# Shaping an antibody against PriB

Our target is PriB, a bacterial protein that helps restart stalled DNA replication. The site we are looking at combines short stretches of strand with a turn between them and a neighbouring, positively charged loop. Our binder is an antibody Fv, made of a heavy and a light variable domain.

Here is the target: MNTLELSARVLECGAMRHTPAGLPALELLLVHESEVVEAGHPRRVELTISAVALGDLALLLADTPLGTEMQVQGFLAPARKDSVKVKLHLQQARRIAGSMGRDPLVG

And here is the starting design: VH: EVQLQQSGAELVRPGALVKLSCKASGFTSTLDSIHWVKQRPEQGLELIGWILPSYDRTIYDPKFQDKASITADTSSNTAYLQLSSLTSEDTAVYYCARVNEEGYQYWGQGTTLTVSS VL: DIKMTQSPSSMSASLGESVTITCKASRDIDDEVSWYQQKPWKSPKTLIYYADELADGVPSRFSGSGSGQDYSLTISSLESDDTATYYCLQLYDSPQTFGSGTKLELK

Here is the predicted structure of the unmutated complex.
């Protein structure tokens, strides 16, 4: 099982590109903020993660305004062969109600 | 085993139109794009464009957008390159290639086109 | 379009020597580069995928390396059969673009 669900805001949205097999591809930079319980204690989590969408999902997400809040689902893969850095490969994304493109996060 | 068989050499006059073919053995409608690559005598390789037959999608290098038309017939597993308004600049070898996400998997043998008066 | 600057344009080397051919991309292409060998009057043959992965049936004296914008092909223990023109190709975005080629001749 390799599945990630995440609430996030769009920090960057790249220009559409096309792979050699002809798939649309869209690179995104997502920022997540939450509070979770770890070992019985509340903890604030803030992370930034690179994401990619392929095919129809890339087309759907094209030109997404910066600051758009989304619930995303996908899987993790290395950013490059043998890299410890990972990229989130999106399989589903939906805007969270009331979210409209906002300025990127401060700080 | 996948093989790409291209049509035979062409000798044509300036201003003519020609249609080159590339037939794949084992070609599937759901997988790979077919790329067309031009090589003028003693020159490098240039992408003309490609077709993804399963979605009938094409992309052209801007230099060839008004010169080339790429089509495919999935029932015969054949891709086509049509070149119009031929000039001496179109004299070249034209390759087809089957391309997946890893890259160029198979190359055709090439078709020589000579545009001569 | 992504430009691939390949050098040198030509070179001569002796049997048993090692040579290196370079390609510089006009942007980071995330290791989406391949290398091809073309002998006179023949179709190109794939040598390397993904910057450093040898294609099936290619001798191990061929190797690829690089990252980001800078990539190279190294041919060690040169044999007379290595006389050919070598090309890099970026596969990151359409239209995919070739380097200008490097003609290798054995002395």
């Amino acid at each position: 099982m390799n599945t990630l669900e995440l609430s996030a805001r769009v920090l960057e949205c790249g220009a559409m590109r096309h792979t050699p097999a002809g798939l649309p591809a869209l690179e995104l930079l997502l920022v997540h903020e939450s509070e979770v319980v770890e070992a019985g204690h509340p903890r604030r989590v803030e992370l930034t993660i690179s994401a990619v969408a392929l095919g129809d999902l890339a087309l759907l997400l094209a030109d997404t305004p910066l600051g758009t809040e989304m619930q995303v689902q996908g899987f993790l893969a290395p950013a490059r062969k043998d890299s410890v850095k990972v990229k989130l490969h999106l399989q589903q994304a939906r805007r969270i109600a009331g979210s409209m493109g906002r300025d990127p996060l401060v700080g | 085993e996948v093989q790409l068989q291209q049509s035979g050499a062409e000798l044509v006059r300036p201003g003519a139109l020609v249609k080159l073919s590339c037939k794949a053995s084992g070609f599937t409608s759901t997988l790979d794009s077919i790329h067309w690559v031009k090589q003028r005598p003693e020159q490098g390789l240039e992408l003309i464009g490609w077709i993804l037959p399963s979605y009938d999608r094409t992309i052209y290098d801007p230099k060839f957008q008004d010169k080339a038309s790429i089509t495919a017939d999935t029932s015969s597993n054949t891709a086509y390159l049509q070149l119009s308004s031929l000039t001496s600049e179109d004299t070249a070898v034209y390759y087809c290639a089957r391309v997946n996400e890893e890259g160029y998997q198979y190359w055709g043998q090439g078709t020589t086109l000579t545009v001569s008066s | 379009d992504i430009k691939m600057t390949q050098s040198p344009s030509s070179m001569s080397a002796s049997l048993g020597e090692s040579v290196t051919i370079t390609c510089k991309a006009s942007r980071d292409i995330d290791d989406e580069v391949s290398w091809y060998q073309q002998k006179p009057w023949k179709s190109p043959k794939t040598l390397i995928y993904y910057a450093d992965e040898l294609a099936d049936g290619v001798p191990s004296r061929f190797s690829g390396s690089g990252s980001g914008q800078d990539y190279s092909l190294t041919i060690s223990s040169l044999e007379s059969d290595d006389t050919a023109t070598y090309y890099c190709l970026q596969l990151y975005d359409s239209p995919q673009t070739f380097g200008s080629g490097t003609k290798l001749e054995l002395k």

Every structure and binding effect here is computed, so however plausible it looks, it has not been measured. Numbering runs sequentially along each chain. I label antibody residues heavy or light, and unlabelled residues belong to the target.

At the start, both chains gather around the turn at P20 and A21. The light chain's CDR3 lies along R17 and H18, while light D31 and light E53 form salt bridges with R80 and K81. Each trial mutates the working design, the best one so far, and is compared with it.

## 1. Heavy E101S and light Y92V

Heavy E101, in CDR3, hydrogen-bonds to T19 and rests against T19 and A21. Light Y92, also in CDR3, lies against R17 and bonds to it through its own backbone.

The model says these mutations weaken the interface. It cannot place the variant reliably, so we have no new contacts to read. Both side chains shrink, which may cost reach, but we cannot say which matters. We drop the pair.

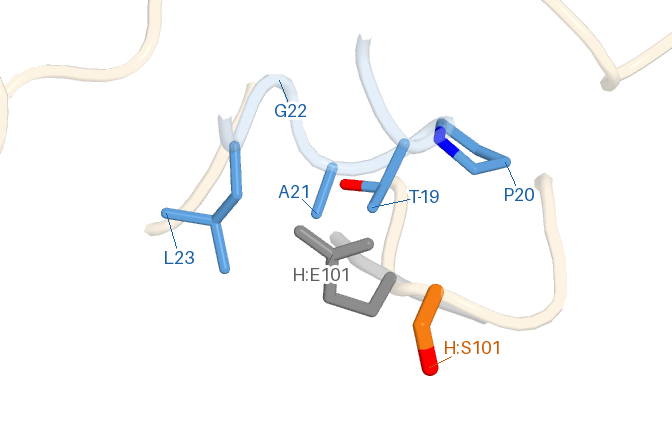
Heavy E101S beside target residues T19 to L23, with the old side chain in gray, the new one in orange and the target in blue. Only one of the repeated predictions is pictured each time, with dashes for its possible hydrogen bonds; the text goes by what most predictions agree on, which may be fewer bonds.

## 2. Heavy L52D

Heavy L52, in CDR2, only grazes A21 and G22.

Aspartate here yields a binder predicted to grip about as firmly as the working design. It just brushes G22. The leucine probably contributes little in this pose, leaving little to lose. We keep the starting design.

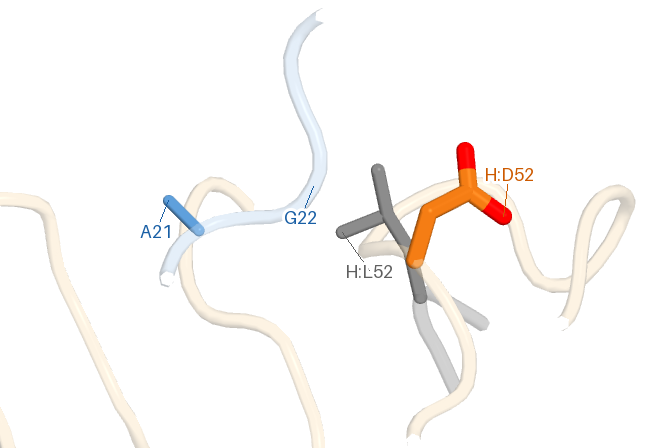
Heavy L52D with target residues A21 and G22.

## 3. Heavy E101D and light S94Y

Now we shorten heavy E101, the partner of T19 and A21, while keeping its charge. We also enlarge light S94, whose backbone bonds to the backbone of H18.

For this pair, the prediction is looser binding, with no dependable pose. A shorter acid might shift the contacts at the turn, or a tyrosine might crowd the backbone pairing. Neither mutation stays.

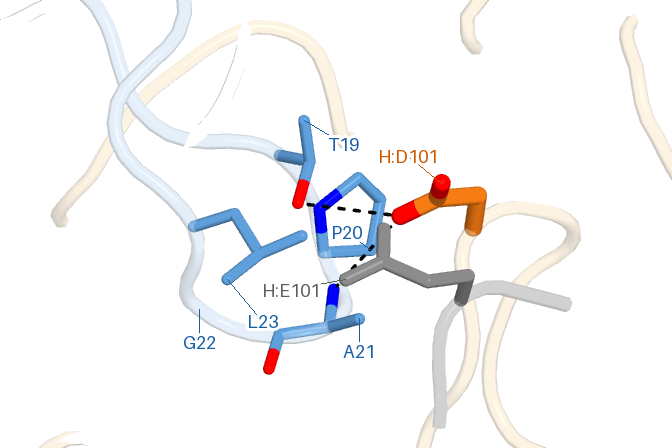
Heavy E101D beside target residues T19 to L23.

## 4. Heavy N100Y and light D52Q

Heavy N100, in CDR3, skims P20 and A21. Light D52, in CDR2, has no lasting contact with the target.

The model says the interface weakens, and again the pose is uncertain. The old contacts do not explain this, though added bulk by the turn or lost charge near the basic loop could matter. The starting design stands.

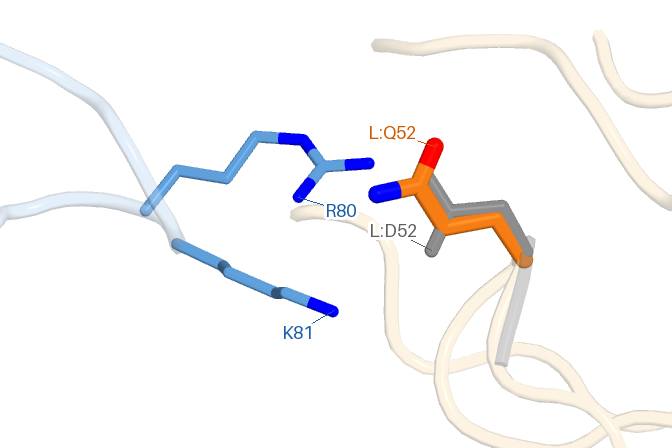
Light D52Q near target residues R80 and K81, with the variant laid onto the earlier design's pose.

## 5. Heavy R57I and light D31Y

Heavy R57, in CDR2, makes glancing contact with G22 and P24. Light D31, in CDR1, sits against R80 and forms a salt bridge with it.

Together, the mutations yield a binder predicted to grip more firmly. Heavy I57 settles against P24, and light Y31 lies against R80 without the salt bridge. Heavy W50 gains H18, and heavy L52 and heavy Y55 gain L23, while heavy S33, H35 and V99 lose contacts with P20.

Isoleucine suits a nonpolar proline ring, and aromatic rings often pair well with arginine. Either could help, and we carry both forward.

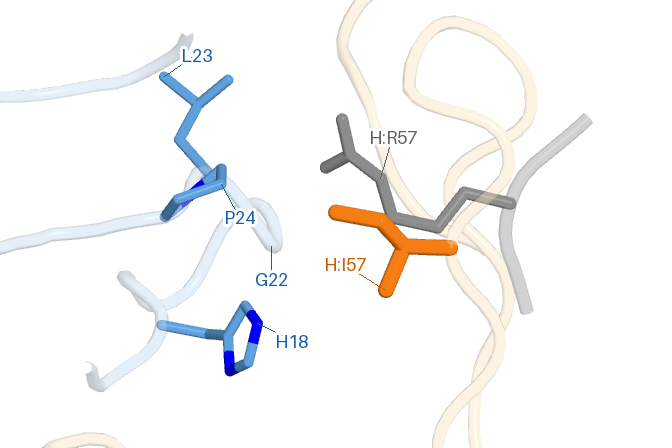
Heavy R57I with target residues H18, G22, L23 and P24.

## 6. Light E32I

Light E32, in CDR1, is at the very edge of contact with P20.

With isoleucine here, binding is predicted to be tighter. The new side chain nestles against P20, although light E53 loses its salt bridge with K81. This mutation comes alone, so it earns the credit. Proline's ring presumably prefers a hydrocarbon neighbour to a carboxylate. Light I32 joins the working design.

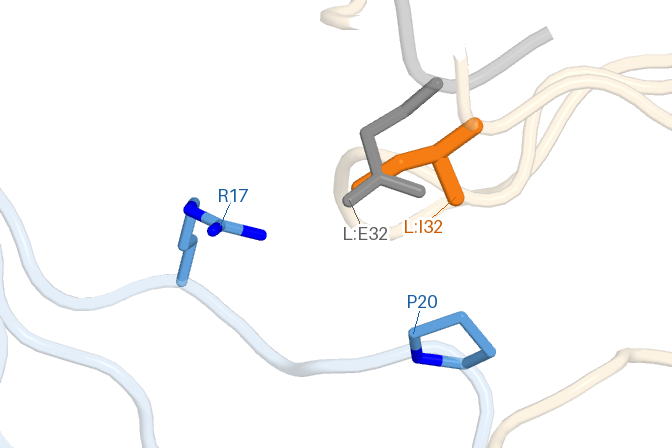
Light E32I with target residues R17 and P20.

## 7. Heavy Y55R and light Q96R

Heavy Y55, in CDR2, spreads across L23, P24, G55 and L59. Light Q96, in CDR3, now has no stable target contact.

The model says the interface stays about as strong. Heavy R55 keeps L23 and forms a salt bridge with D56. Light R96 bonds to the backbone of H18, T19 and P20, and heavy S33 and V99 gain contacts at the turn. Perhaps these gains only offset the tyrosine's lost packing. We adopt neither mutation here.

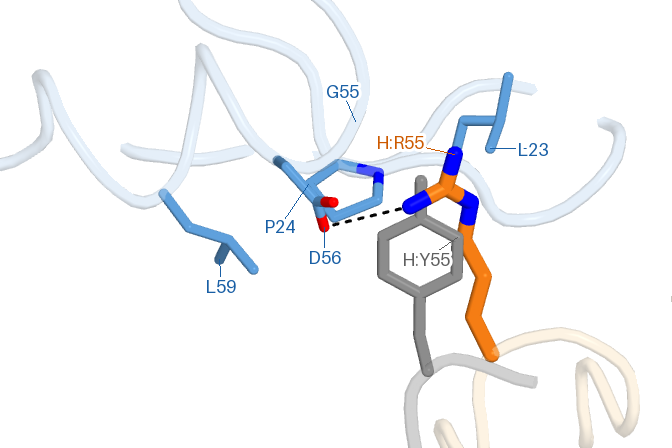
Heavy Y55R with target residues L23, P24, G55, D56 and L59.

## 8. Heavy I57V and heavy G103K

Heavy I57 rests against P24, while heavy G103, in CDR3, makes no persistent contact.

This pair yields a binder predicted to grip far less firmly, and no trustworthy pose emerges. Valine offers P24 less surface, and replacing glycine with lysine could distort the loop, but the two effects cannot be separated. We discard both.

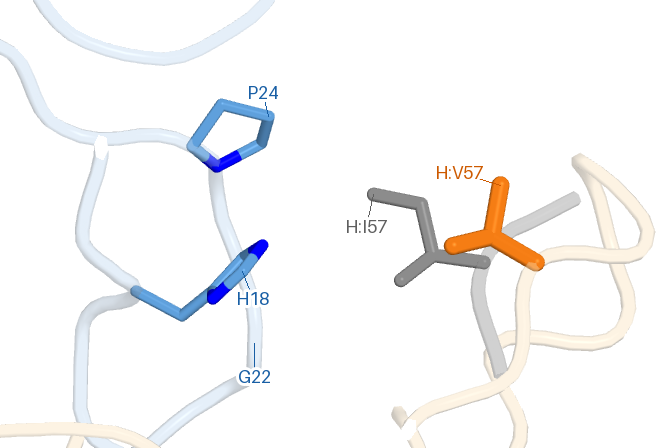
Heavy I57V near target residues H18, G22 and P24, with the variant laid onto the earlier design's pose.

## 9. Heavy E101D and light Y92V

Heavy E101 currently bonds to T19 and leans on A21. Light Y92 still has its packing and backbone bond with R17.

Here we get a prediction of looser binding. Heavy D101 keeps the bond to T19 and trades packing against A21 for a bond to its backbone. Light V92 merely brushes R17 and H18, and light I32 loses P20. Lost packing is a plausible cause, though neither mutation is isolated. The working design is unchanged.

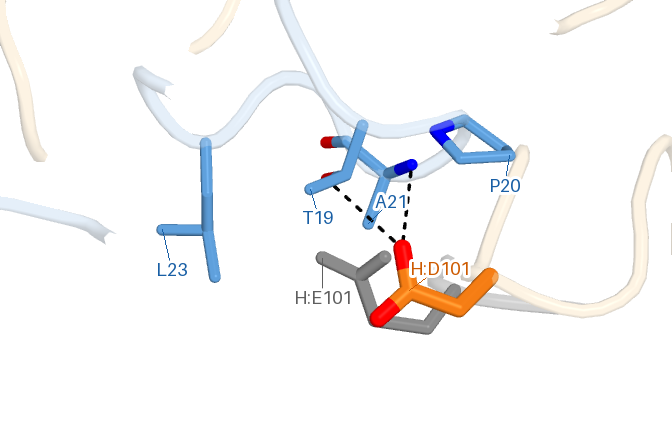
Heavy E101D with target residues T19, P20, A21 and L23.

## 10. Heavy D32F and light Q96R

Neither heavy D32, in CDR1, nor light Q96 holds a regular contact with the target.

The model says this combination strengthens the interface. Light R96 lies against P20 and bonds to the backbone of T19 and P20, as suits a long hydrogen-bond donor facing carbonyl oxygens. Heavy F32 only skims A21, but heavy L31 gains L23, heavy S33 gains A21 and heavy V99 gains P20.

The phenylalanine may help by reshaping its loop. Since light Q96R also appeared in the neutral trial 7, we cannot credit the arginine alone. Both go forward.

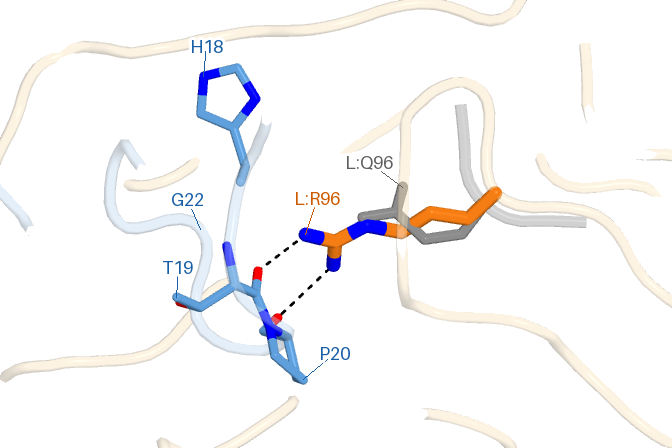
Light Q96R with target residues H18, T19, P20 and G22.

## 11. Light A51L and light L91N

Light A51, in CDR2, lightly touches R80. Light L91, in CDR3, presses against P20.

These mutations yield a binder predicted to grip much less firmly. Yet light L51 still grazes R80 and light N91 still meets P20, so the contacts do not explain the drop. A polar amide may be poorly suited to the proline's surroundings, or the added leucine may crowd its neighbours. We keep neither.

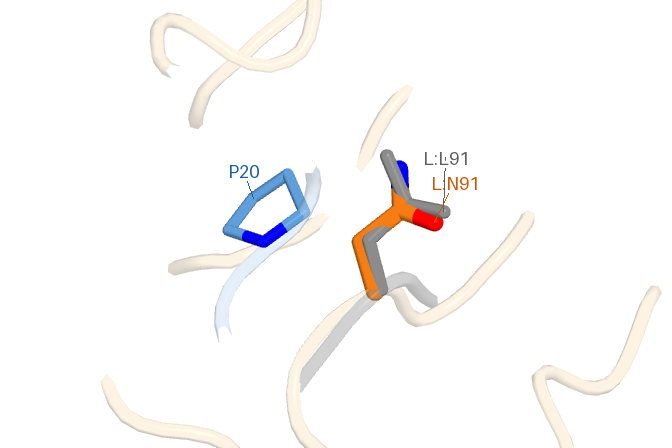
Light L91N with target residue P20.

## 12. Heavy L52D

We return to heavy L52, which by now sits against G22 and L23.

This time, aspartate is predicted to loosen binding. It only grazes A21, G22 and L23. Heavy S33 loses its packing with A21, and light R96 loses its bond to the P20 backbone.

Compare trial 2, where the same mutation made little difference. The leucine has since acquired a hydrophobic partner, which probably makes it costlier to replace. It stays.

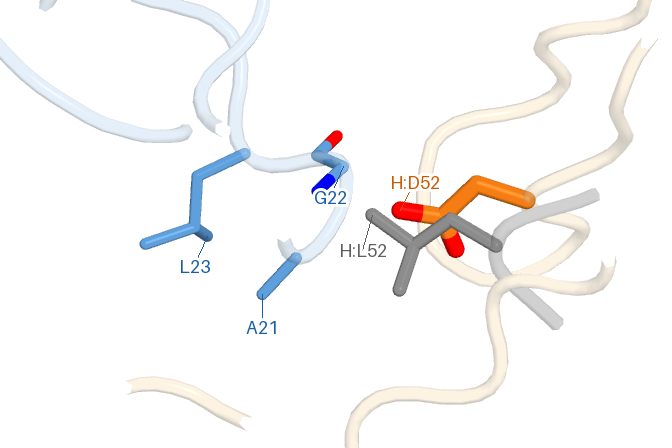
Heavy L52D with target residues A21, G22 and L23.

## 13. Light Y31K and light R96E

Light Y31 lies against R80. Light R96 contacts P20 and bonds to the backbone of T19 and P20.

The model says the pair weakens the interface. Neither new residue keeps a stable contact, and light D52 loses a salt bridge it has formed with K81. Lysine likely meets repulsion near R80, while a charged glutamate cannot donate hydrogen bonds to carbonyls. Both are set aside.

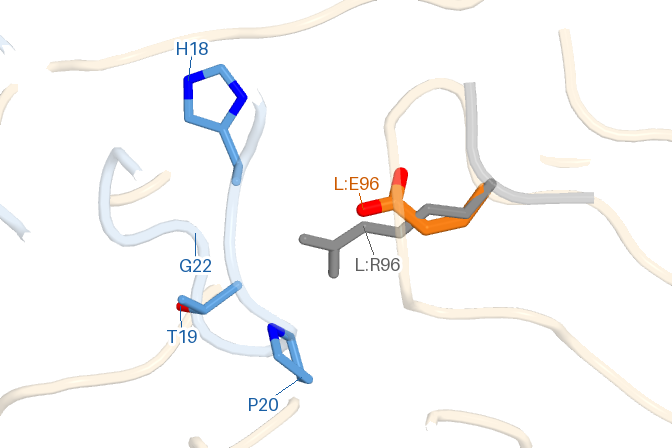
Light R96E with target residues H18, T19, P20 and G22.

## 14. Heavy L52I

Next, heavy L52, still against G22 and L23, becomes its isomer.

Isoleucine yields a binder predicted to grip less firmly. It retains both contacts, and heavy W50 gains a bond to the G22 backbone. However, heavy S33 loses its packing with A21, and heavy Y55 loses P24. Branching closer to the backbone may displace these neighbours, suggesting that shape matters along with hydrophobicity. We retain leucine.

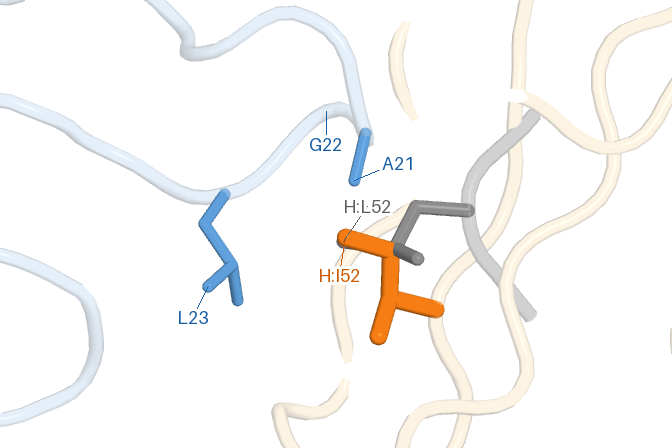
Heavy L52I with target residues A21, G22 and L23.

## 15. Heavy Y55R and heavy T58I

Heavy Y55 covers L23, P24 and G55. Heavy T58, also in CDR2, has no sustained target contact.

For these two, binding is predicted to tighten. Heavy R55 keeps L23 and bridges to D56, while heavy I58 stays off the target. Arginine suits a place where a hydrophobic patch borders an acid. But the same bridge formed in trial 7 without a net gain, so the isoleucine or the changed surroundings may matter too. We carry both forward.

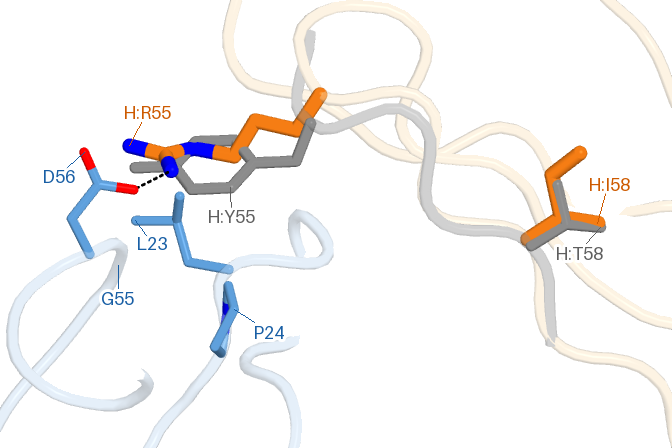
Heavy Y55R and heavy T58I with target residues L23, P24, G55 and D56.

## 16. Heavy L31N and heavy L52D

Heavy L31, in CDR1, contacts A21 and L23, while heavy L52 contacts G22 and L23.

The model says the interface weakens. Heavy N31 just brushes A21, and heavy D52 keeps only G22. Heavy I57 and light R96 gain contacts with H18, but heavy S33 loses its backbone bond with A21, heavy R55 its salt bridge, and light Y50 its packing with R80. Removing hydrophobic cover from L23 probably unsettles the wider fit. Both leucines stay.

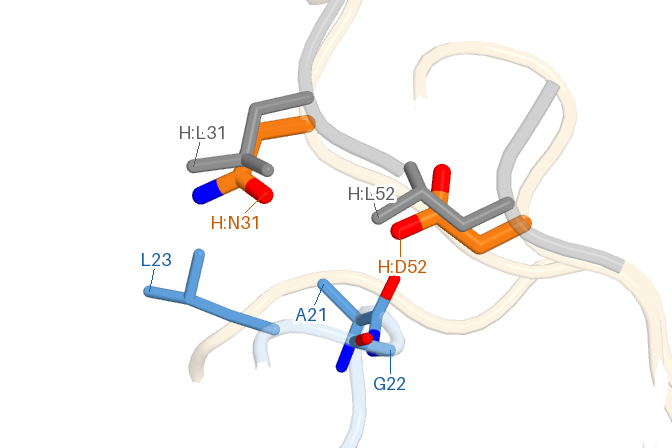
Heavy L52D and heavy L31N with target residues A21, G22 and L23.

## 17. Heavy L52D and light V33I

Heavy L52 again begins against G22 and L23. Light V33, in CDR1, makes no lasting contact with the target.

The pair yields a binder predicted to grip less firmly. Heavy D52 only skims A21, G22 and L23, light I33 remains out of contact, and heavy I59 loses H18. Given trial 12, the aspartate is the likelier cause. We keep the working design.

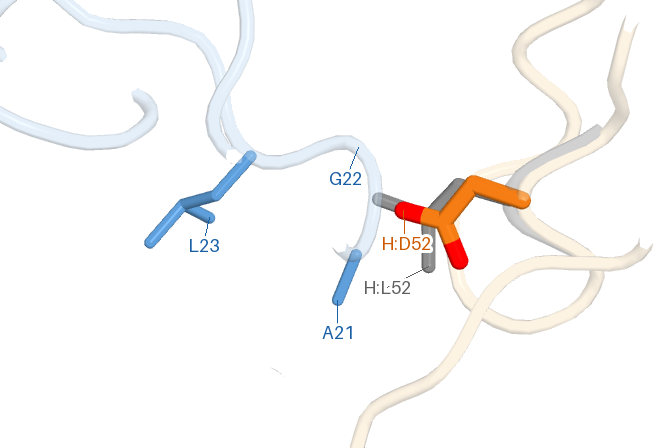
Heavy L52D with target residues A21, G22 and L23.

## The best design and what PriB wants

The best design is the one from trial 15. It carries heavy D32F, Y55R, R57I and T58I, with light D31Y, E32I and Q96R. It is predicted to bind far better than the start, with a confidently modelled interface.

Here is its sequence: VH: EVQLQQSGAELVRPGALVKLSCKASGFTSTLFSIHWVKQRPEQGLELIGWILPSRDIIIYDPKFQDKASITADTSSNTAYLQLSSLTSEDTAVYYCARVNEEGYQYWGQGTTLTVSS VL: DIKMTQSPSSMSASLGESVTITCKASRDIDYIVSWYQQKPWKSPKTLIYYADELADGVPSRFSGSGSGQDYSLTISSLESDDTATYYCLQLYDSPRTFGSGTKLELK

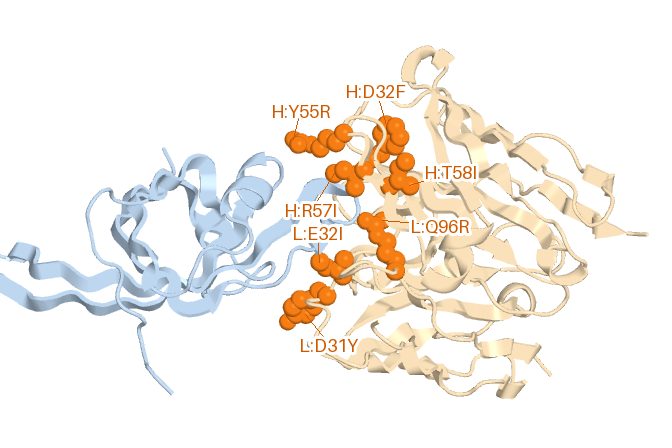
The whole final complex, with the target in pale blue, the binder in pale orange and the side chains that differ from the start as orange spheres.

So what do the predictions favor? At the centre, they favor nonpolar side chains around P20, supplied by light I32, light L91 and heavy V99. The turn's backbone takes hydrogen bonds from light R96 and heavy S33, while heavy E101 rests against A21.

Along G22, L23 and P24, they favor hydrophobic residues of the right shape: heavy L31, L52 and I57. Heavy W50 and I59 cover H18, and heavy R55 spans from L23 to the acidic D56.

On the basic side, the favored design sets aromatic rings against arginines, with light Y92 at R17 and light Y31 and Y50 at R80. Acids supply salt bridges: light D52 to R80 and K81, light E53 to K81, and light D30 to K87, despite the like charge of E27 nearby.

The predictions argue against aspartate or isoleucine at heavy 52 once the leucine there meets L23. With less certainty, because these mutations came in pairs, they also discourage shortening heavy E101, heavy I57 or light Y92, putting lysine beside R80 or an acid at light 96, and making the leucines around P20 and L23 polar.